Researcher: A tyrosine stands on a helix of our target, a PadR family transcriptional regulator from Acidimicrobiia, facing the third helix of a 75-residue minibinder.

The target is: MSVERSSQLLKGVLDMCLLAIIAEEPSYGYEMVRKLHERGLSLASEGSIYPLLSRLQRQDLIEGYLIASTEGPRRKYYRILPDGEERLAAWQTEWQELSNGVERVLDGGARVDG

The starting binder is: SPFSPETIRIIRRILRILLEHGFGEEMAEDDDEEENAEAFRDAFMDLAAQFDPNLPQTDELLDFALRLFFELASQ

Computed backbone of the complex, before any changes:
């Protein structure tokens, strides 16, 4: 039950988080999960990110490409596109407004020492 | 039949990891089927590259893996 709620909360912001990770530098799926975990988003998983990556790519916010290798497996990397940079900036603003509002509700009553 | 027993064993190992990492029904309730298939192929390719870099990732193998995944997920 608490895992289910935490998963629902993460689902609401995971597309923004993925776009931000990709905006830092081109990246691939396993690496993105690891980077999300390092930043405390431990519920992120390959099961949750790949549908979002597909959607972001279909919306032309990111571009997938294969890295050719003479001896290793090909990997699908993602890089951010100009529309993705614009979307990320807008999502960051929306997130800031939402988080400020939630914080005011949660801290709206200052503690009273009596 | 077109894949060796060793290849099938490797495929099953990767699929089990995907299921354990939450790739499946619980995270796909609102996703469309074409988007889910594309996401599966990308997830499989990524894990295969991580865990068995010599596995050939042909369209035939990926289609077989997708069919087997739905079989496993429906159990």
């Amino acid at each position: 039950m608490s895992v289910e709620r935490s998963s629902q909360l993460l689902k609401g912001v995971l597309d923004m988080c993925l776009l931000a990770i990709i905006a830092e530098e081109p990246s691939y799926g396993y690496e993105m999960v690891r980077k999300l975990h390092e930043r405390g988003l431990s519920l992120a998983s390959e099961g949750s990110i790949y549908p979002l990556l597909s959607r972001l790519q279909r919306q032309d916010l990111i571009e997938g490409y294969l890295i050719a290798s003479t001896e290793g497996p090909r990997r699908k990397y993602y890089r951010i596109l100009p529309d993705g940079e614009e979307r990320l900036a807008a999502w960051q603003t929306e997130w800031q407004e939402l988080s400020n509002g939630v914080e005011r509700v949660l801290d709206g009553g200052a503690r009273v020492d009596g | 039949s077109p894949f060796s027993p060793e290849t099938i064993r490797i495929i099953r190992r990767i699929l089990r990891i995907l299921l354990e990492h939450g790739f499946g029904e619980e995270m796909a309730e609102d996703d469309d089927e074409e988007e889910n298939a594309e996401a599966f192929r990308d997830a499989f390719m990524d894990l295969a590259a991580q865990f068995d870099p010599n596995l050939p990732q042909t369209d035939e193998l990926l289609d077989f893996a997708l069919r087997l995944f739905f079989e496993l997920a429906s159990q």

Modeller: That is the target's Tyr50. All structures and changes in binding here are computed, not measured. Edited residues are always the binder's, and the residues they touch are the target's. The reference is the best design so far.

Researcher: The first step puts leucine in place of both Met27, which has no steady contact, and Glu35, which forms a salt bridge with Arg55. Does the binder attach better?

Modeller: Yes, it is predicted to, and this becomes the reference. Leu35 lies against Ser54, Arg55 and Arg58, while Leu27 makes no steady contact. Arginine's hydrocarbon stem may suit leucine, though the two edits share the credit.

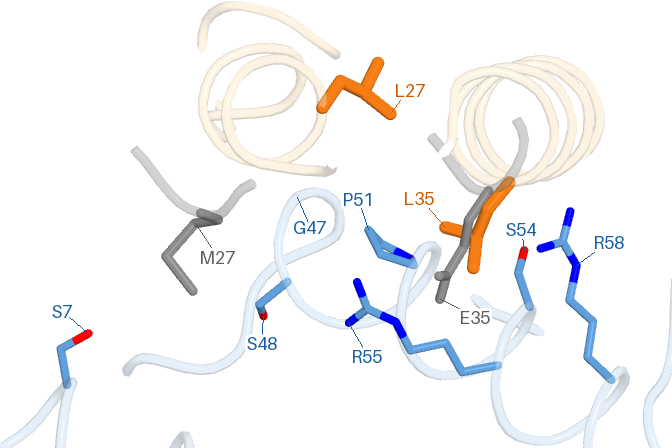
Leucines at 27 and 35 with target Pro51, Ser54, Arg55 and Arg58; old side chains are gray, new ones orange and target residues blue. Throughout, dashed lines are the polar contacts of just the one model drawn; some don't hold up in repeat predictions, and the text doesn't count them.

Researcher: Take glutamate in place of Gln50, which rests on Tyr30 and hydrogen-bonds to Arg75. Is that at least as good as the reference?

Modeller: Yes, a predicted match, so the reference stays. Glu50 keeps Tyr30 and forms a salt bridge with Arg75, apparently an even trade for the hydrogen bond.

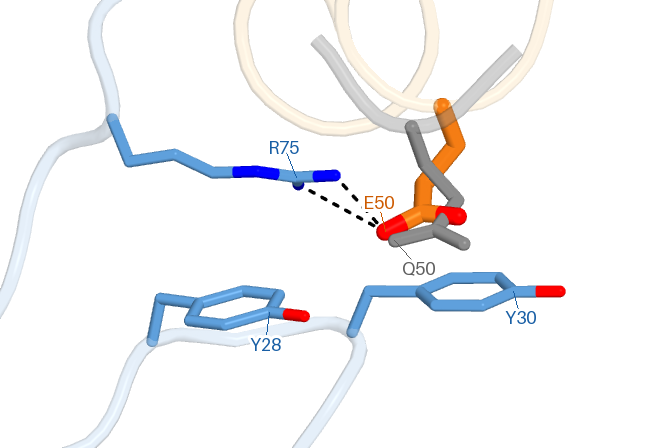
Glutamate in place of Gln50, with target Tyr30 and Arg75.

Researcher: How does it bind with alanine in place of Leu35, which covers Ser54, Arg55 and Arg58, and leucine in place of Gln50, the partner of Tyr30 and Arg75?

Modeller: Far more weakly in the prediction, with no reliable pose. Alanine offers less surface and leucine's side chain cannot hydrogen-bond; either could matter.

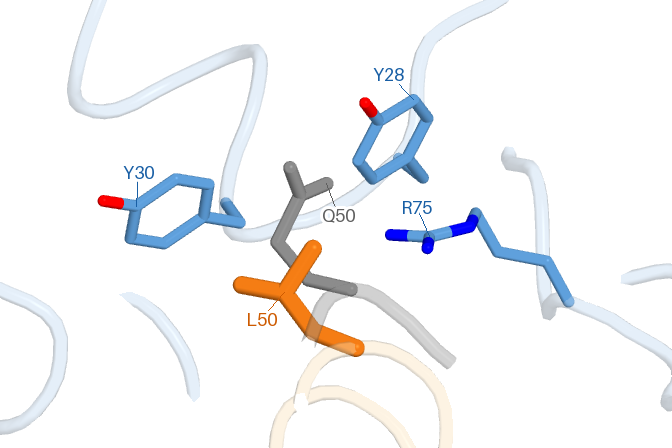
Leucine in place of Gln50, with target Tyr30 and Arg75.

Researcher: Consider aspartate in place of Glu26, lysine in place of Gln50 and histidine in place of Gln57. Glu26 grazes Lys11, Gly47, Ser48 and Pro51, Gln50 meets Tyr30 and Arg75, and Gln57 brushes Pro73. Is the hold reduced?

Modeller: Yes, the modelled hold is weaker. Asp26 pairs with Lys11 and His57 rests on Pro73, but Lys50 keeps only Tyr30. A positive charge near Arg75 is one plausible cause.

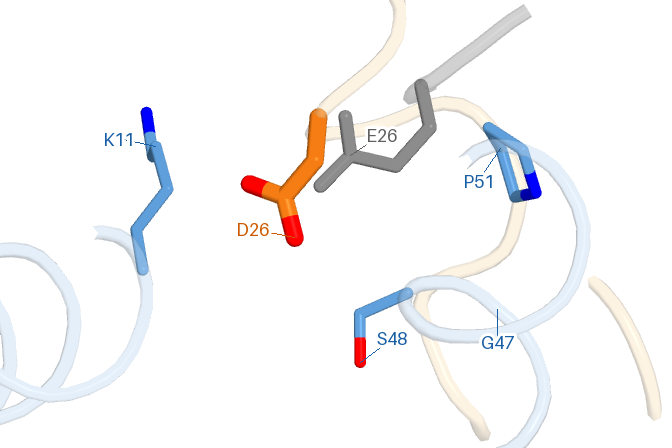
Aspartate in place of Glu26, with target Lys11, Gly47, Ser48 and Pro51.

Researcher: Phe23 touches Gly47, Asp42 lies on Tyr50 and pairs with Lys76, and Ala49 touches Arg75. Do serine, tyrosine and isoleucine in their respective places cost any binding?

Modeller: Yes, the predicted loss is large, and the pose is uncertain. Lost nonpolar surface, a missing salt bridge or crowding could each contribute.

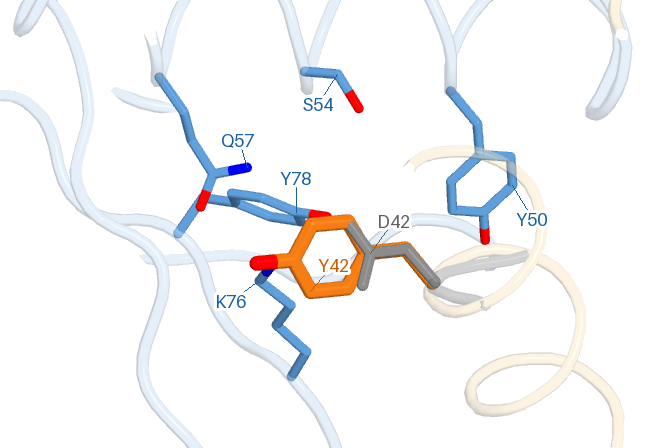
Tyrosine in place of Asp42, overlaid on the reference pose, with target Tyr50, Lys76 and Tyr78.

Researcher: Claim: tryptophan in place of Ala39, which sits against Tyr50 and Pro51, makes a better binder. Agree?

Modeller: Disagree; it is predicted to bind far worse, without a dependable pose. Alanine probably allows a close approach to those rings that tryptophan blocks.

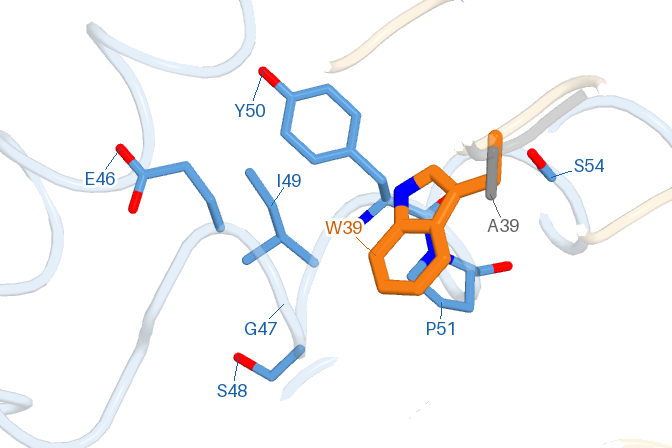
Tryptophan in place of Ala39, overlaid on the reference pose, with target Tyr50 and Pro51.

Researcher: Ala49 and Gln50 contact Arg75, Gln50 also meets Tyr30, and Gln57 skims Pro73. Does it attach better with leucine in place of the first two and arginine in place of the third?

Modeller: No, much less well by prediction, and no clear pose emerges. Added bulk or the lost hydrogen bond beside Arg75 may be responsible, but neither is isolated.

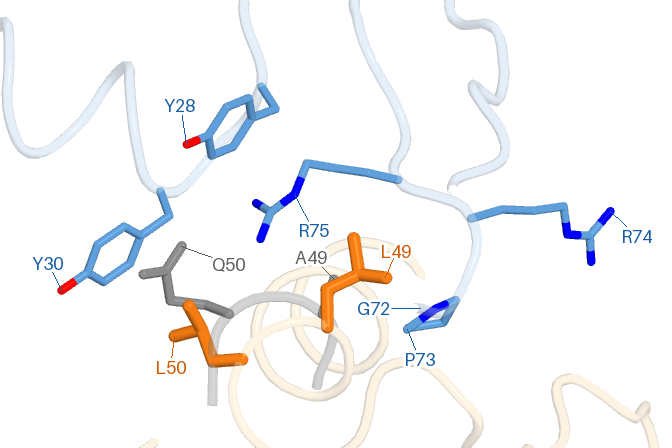
Leucines in place of Ala49 and Gln50, overlaid on the reference pose, with target Tyr30, Pro73 and Arg75.

Researcher: Take methionine in place of Ala39, against Tyr50 and Pro51, and tyrosine in place of Asp46. That aspartate touches Gly29, hydrogen-bonds to Tyr50 and the Tyr30 backbone, and pairs with Arg75. Does this at least match the reference?

Modeller: No, it is predicted to fall far short, with no trustworthy pose. Methionine may crowd the rings, and tyrosine is unlikely to reproduce the carboxylate's network.

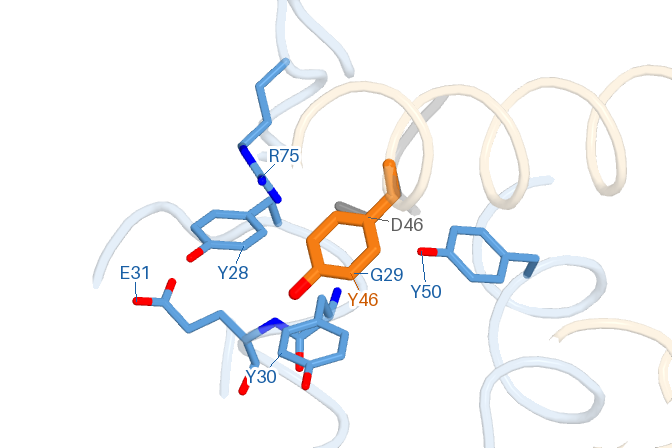
Tyrosine in place of Asp46, overlaid on the reference pose, with target Gly29, Tyr30, Tyr50 and Arg75.

Researcher: Describe binding with leucine in place of Phe23, which rests on Gly47.

Modeller: It is predicted to be far tighter, making this the reference. Leu23 touches both Gly47 and Pro51, and the binder's Leu27 now reaches Pro51 too. A smaller nonpolar side chain seems to let the helices settle together, although the binder's Asp46 comes close to the target's like-charged Glu46.

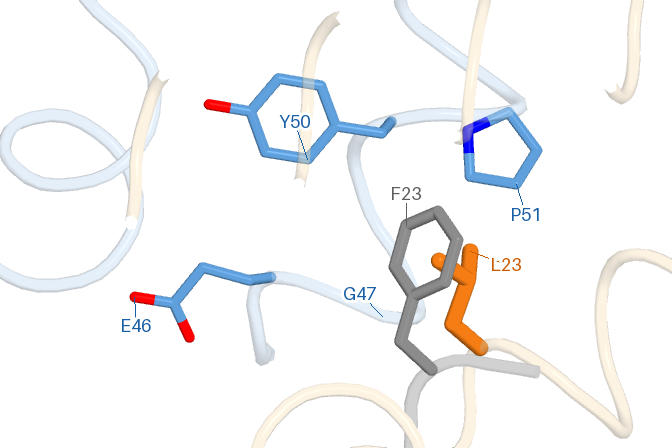
Leucine in place of Phe23, with target Gly47 and Pro51.

Researcher: Leu18 grazes Glu46, Leu23 covers Gly47 and Pro51, and Ala39 meets Tyr50 and Pro51. Do tryptophan, asparagine and glycine in their respective places loosen the hold?

Modeller: Yes, greatly in the model, which finds no secure pose. Asparagine is polar, glycine can destabilize a helix and tryptophan is bulky, so the cause remains open.

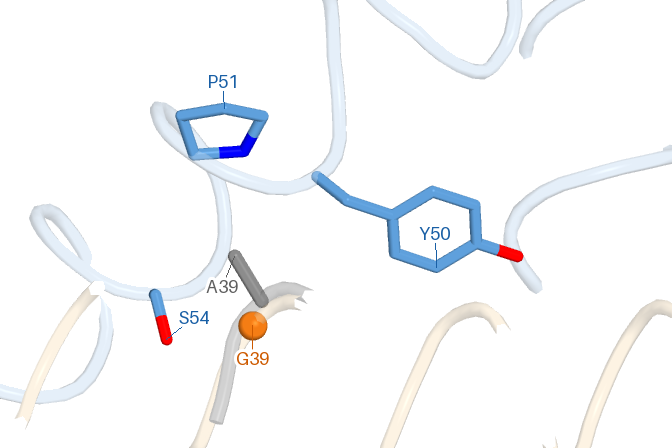
Glycine in place of Ala39, with target Tyr50, Pro51 and Ser54.

Researcher: Consider arginine in place of His21, glutamate in place of Leu35 and phenylalanine in place of Asp42. His21 hydrogen-bonds to Ser45 and Glu46, Leu35 covers Ser54, Arg55 and Arg58, and Asp42 meets Tyr50 and Lys76. Is there a cost?

Modeller: Yes, a large predicted one, with the pose unresolved. Undoing the leucine and removing the charge facing Lys76 are both suspects.

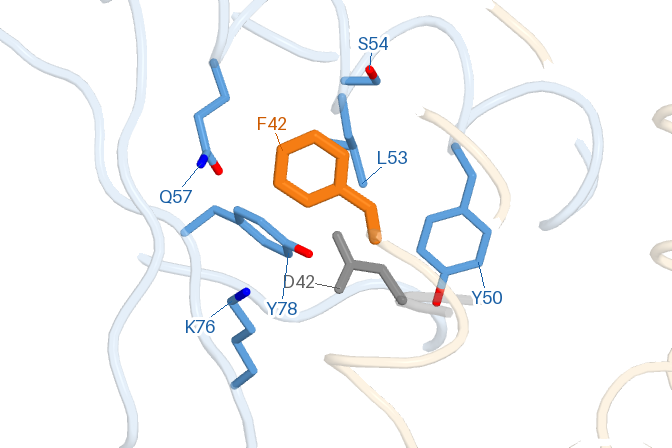
Phenylalanine in place of Asp42, with target Tyr50, Lys76 and Tyr78.

Researcher: Claim: lysine in place of Ala49, which touches Pro73 and Arg75, improves the binder. Agree?

Modeller: Disagree; predicted binding is far worse, and no convincing pose remains. Lysine brings length and positive charge beside Arg75. Isoleucine and leucine here also came in much weaker variants, suggesting limited room.

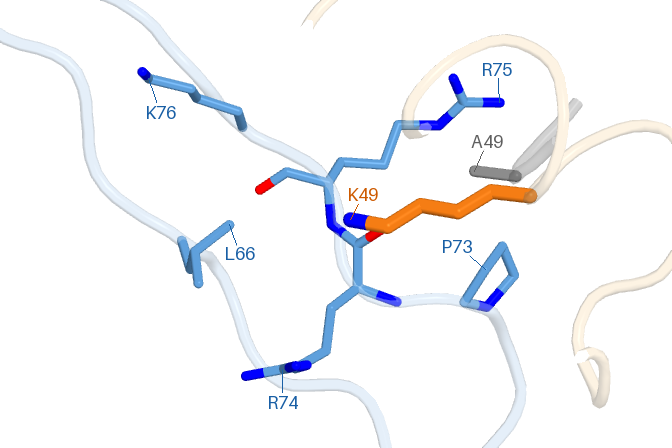
Lysine in place of Ala49, overlaid on the reference pose, with target Pro73, Arg74 and Arg75.

Researcher: Does it attach better with aspartate in place of Gln50, the partner of Tyr30 and Arg75?

Modeller: No, less well, the model says. Asp50 forms a salt bridge with Arg75 but loses Tyr30. Since glutamate kept both and held level, reach probably matters more than negative charge.

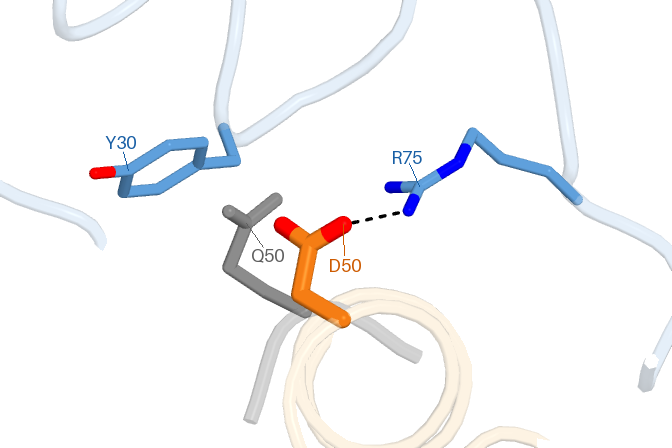
Aspartate in place of Gln50, with target Tyr30 and Arg75.

Researcher: His21 bonds to Ser45 and Glu46, Glu34 brushes Arg58, and Phe51 rests on Tyr30. With glutamine, aspartate and alanine in their respective places, does it measure up to the reference?

Modeller: Yes, predicted binding is about equal, so the reference stands. Gln21 touches Ser45 and hydrogen-bonds to the Gly47 backbone, while Asp34 and Ala51 have no steady partners. Phe51 looks dispensable, unless another edit compensates.

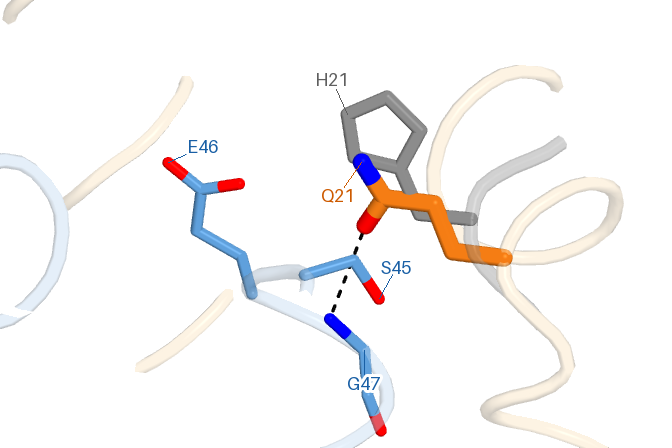
Glutamine in place of His21, with target Ser45, Glu46 and Gly47.

Researcher: How does it bind with lysine in place of Glu38, which bonds to Gln57 and pairs with Arg58, and glycine in place of Ala43, which touches Tyr50?

Modeller: Much more weakly by prediction, with no settled pose. Lysine may repel Arg58, while glycine removes a methyl group from beside Tyr50 and may loosen the helix.

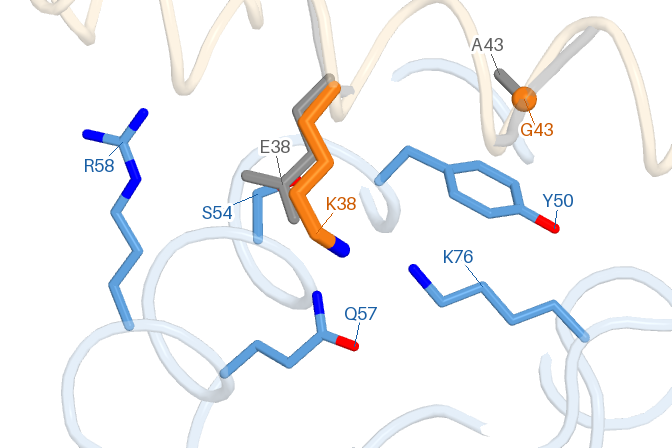
Lysine in place of Glu38 and glycine in place of Ala43, overlaid on the reference pose, with target Tyr50, Gln57 and Arg58.

Researcher: His21 bonds to Ser45 and Glu46, Leu47 lies against Glu46, and Phe51 touches Tyr30. Do lysine, arginine and isoleucine in their respective places reduce the hold?

Modeller: No, the predicted hold is firmer, and this becomes the reference. Arg47 forms a salt bridge with Glu46. Lys21 lies against that glutamate and makes backbone hydrogen bonds with Ser45 and Gly47, while Ile51 has no steady contact. Positive charge around Glu46 plausibly helps, though no edit is isolated.

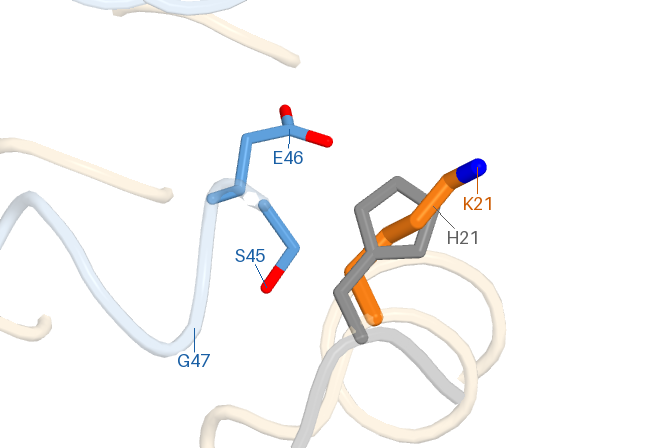
Lysine in place of His21, with target Ser45, Glu46 and Gly47.

Researcher: Which design is best overall?

Modeller: That one, predicted to bind far better than the start, with a confidently modelled interface. It carries Lys21, Leu23, Leu27, Leu35, Arg47 and Ile51.

Its sequence is: SPFSPETIRIIRRILRILLEKGLGEELAEDDDEELNAEAFRDAFMDRAAQIDPNLPQTDELLDFALRLFFELASQ

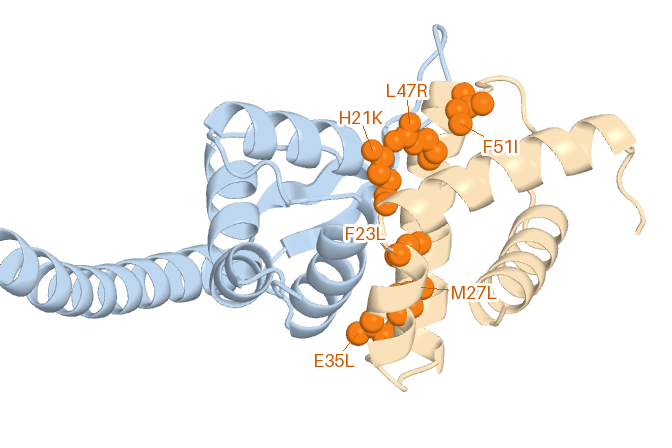
The final complex, with the target pale blue, the binder pale orange and side chains that differ from the start as orange spheres.

Researcher: What does this target want from a binder?

Modeller: The predictions favor leucine at binder position 23, over the target's Gly47 and Pro51, and probably at 35, along Arg55 and Arg58. They favor small alanines at 39 and 49, and a long glutamine or glutamate at 50, spanning Tyr30 and Arg75.

On evidence from combined edits, they also favor Ala43 against Tyr50, Asp42 and Asp46 flanking that ring and pairing with Lys76 and Arg75, Glu38 near Gln57, and positive side chains at 21 and 47 around the target's Glu46. They disfavor bulk at 39 and 49, aromatics replacing those aspartates, a shortened side chain at 50, and lysine facing the target's Arg58 or Arg75.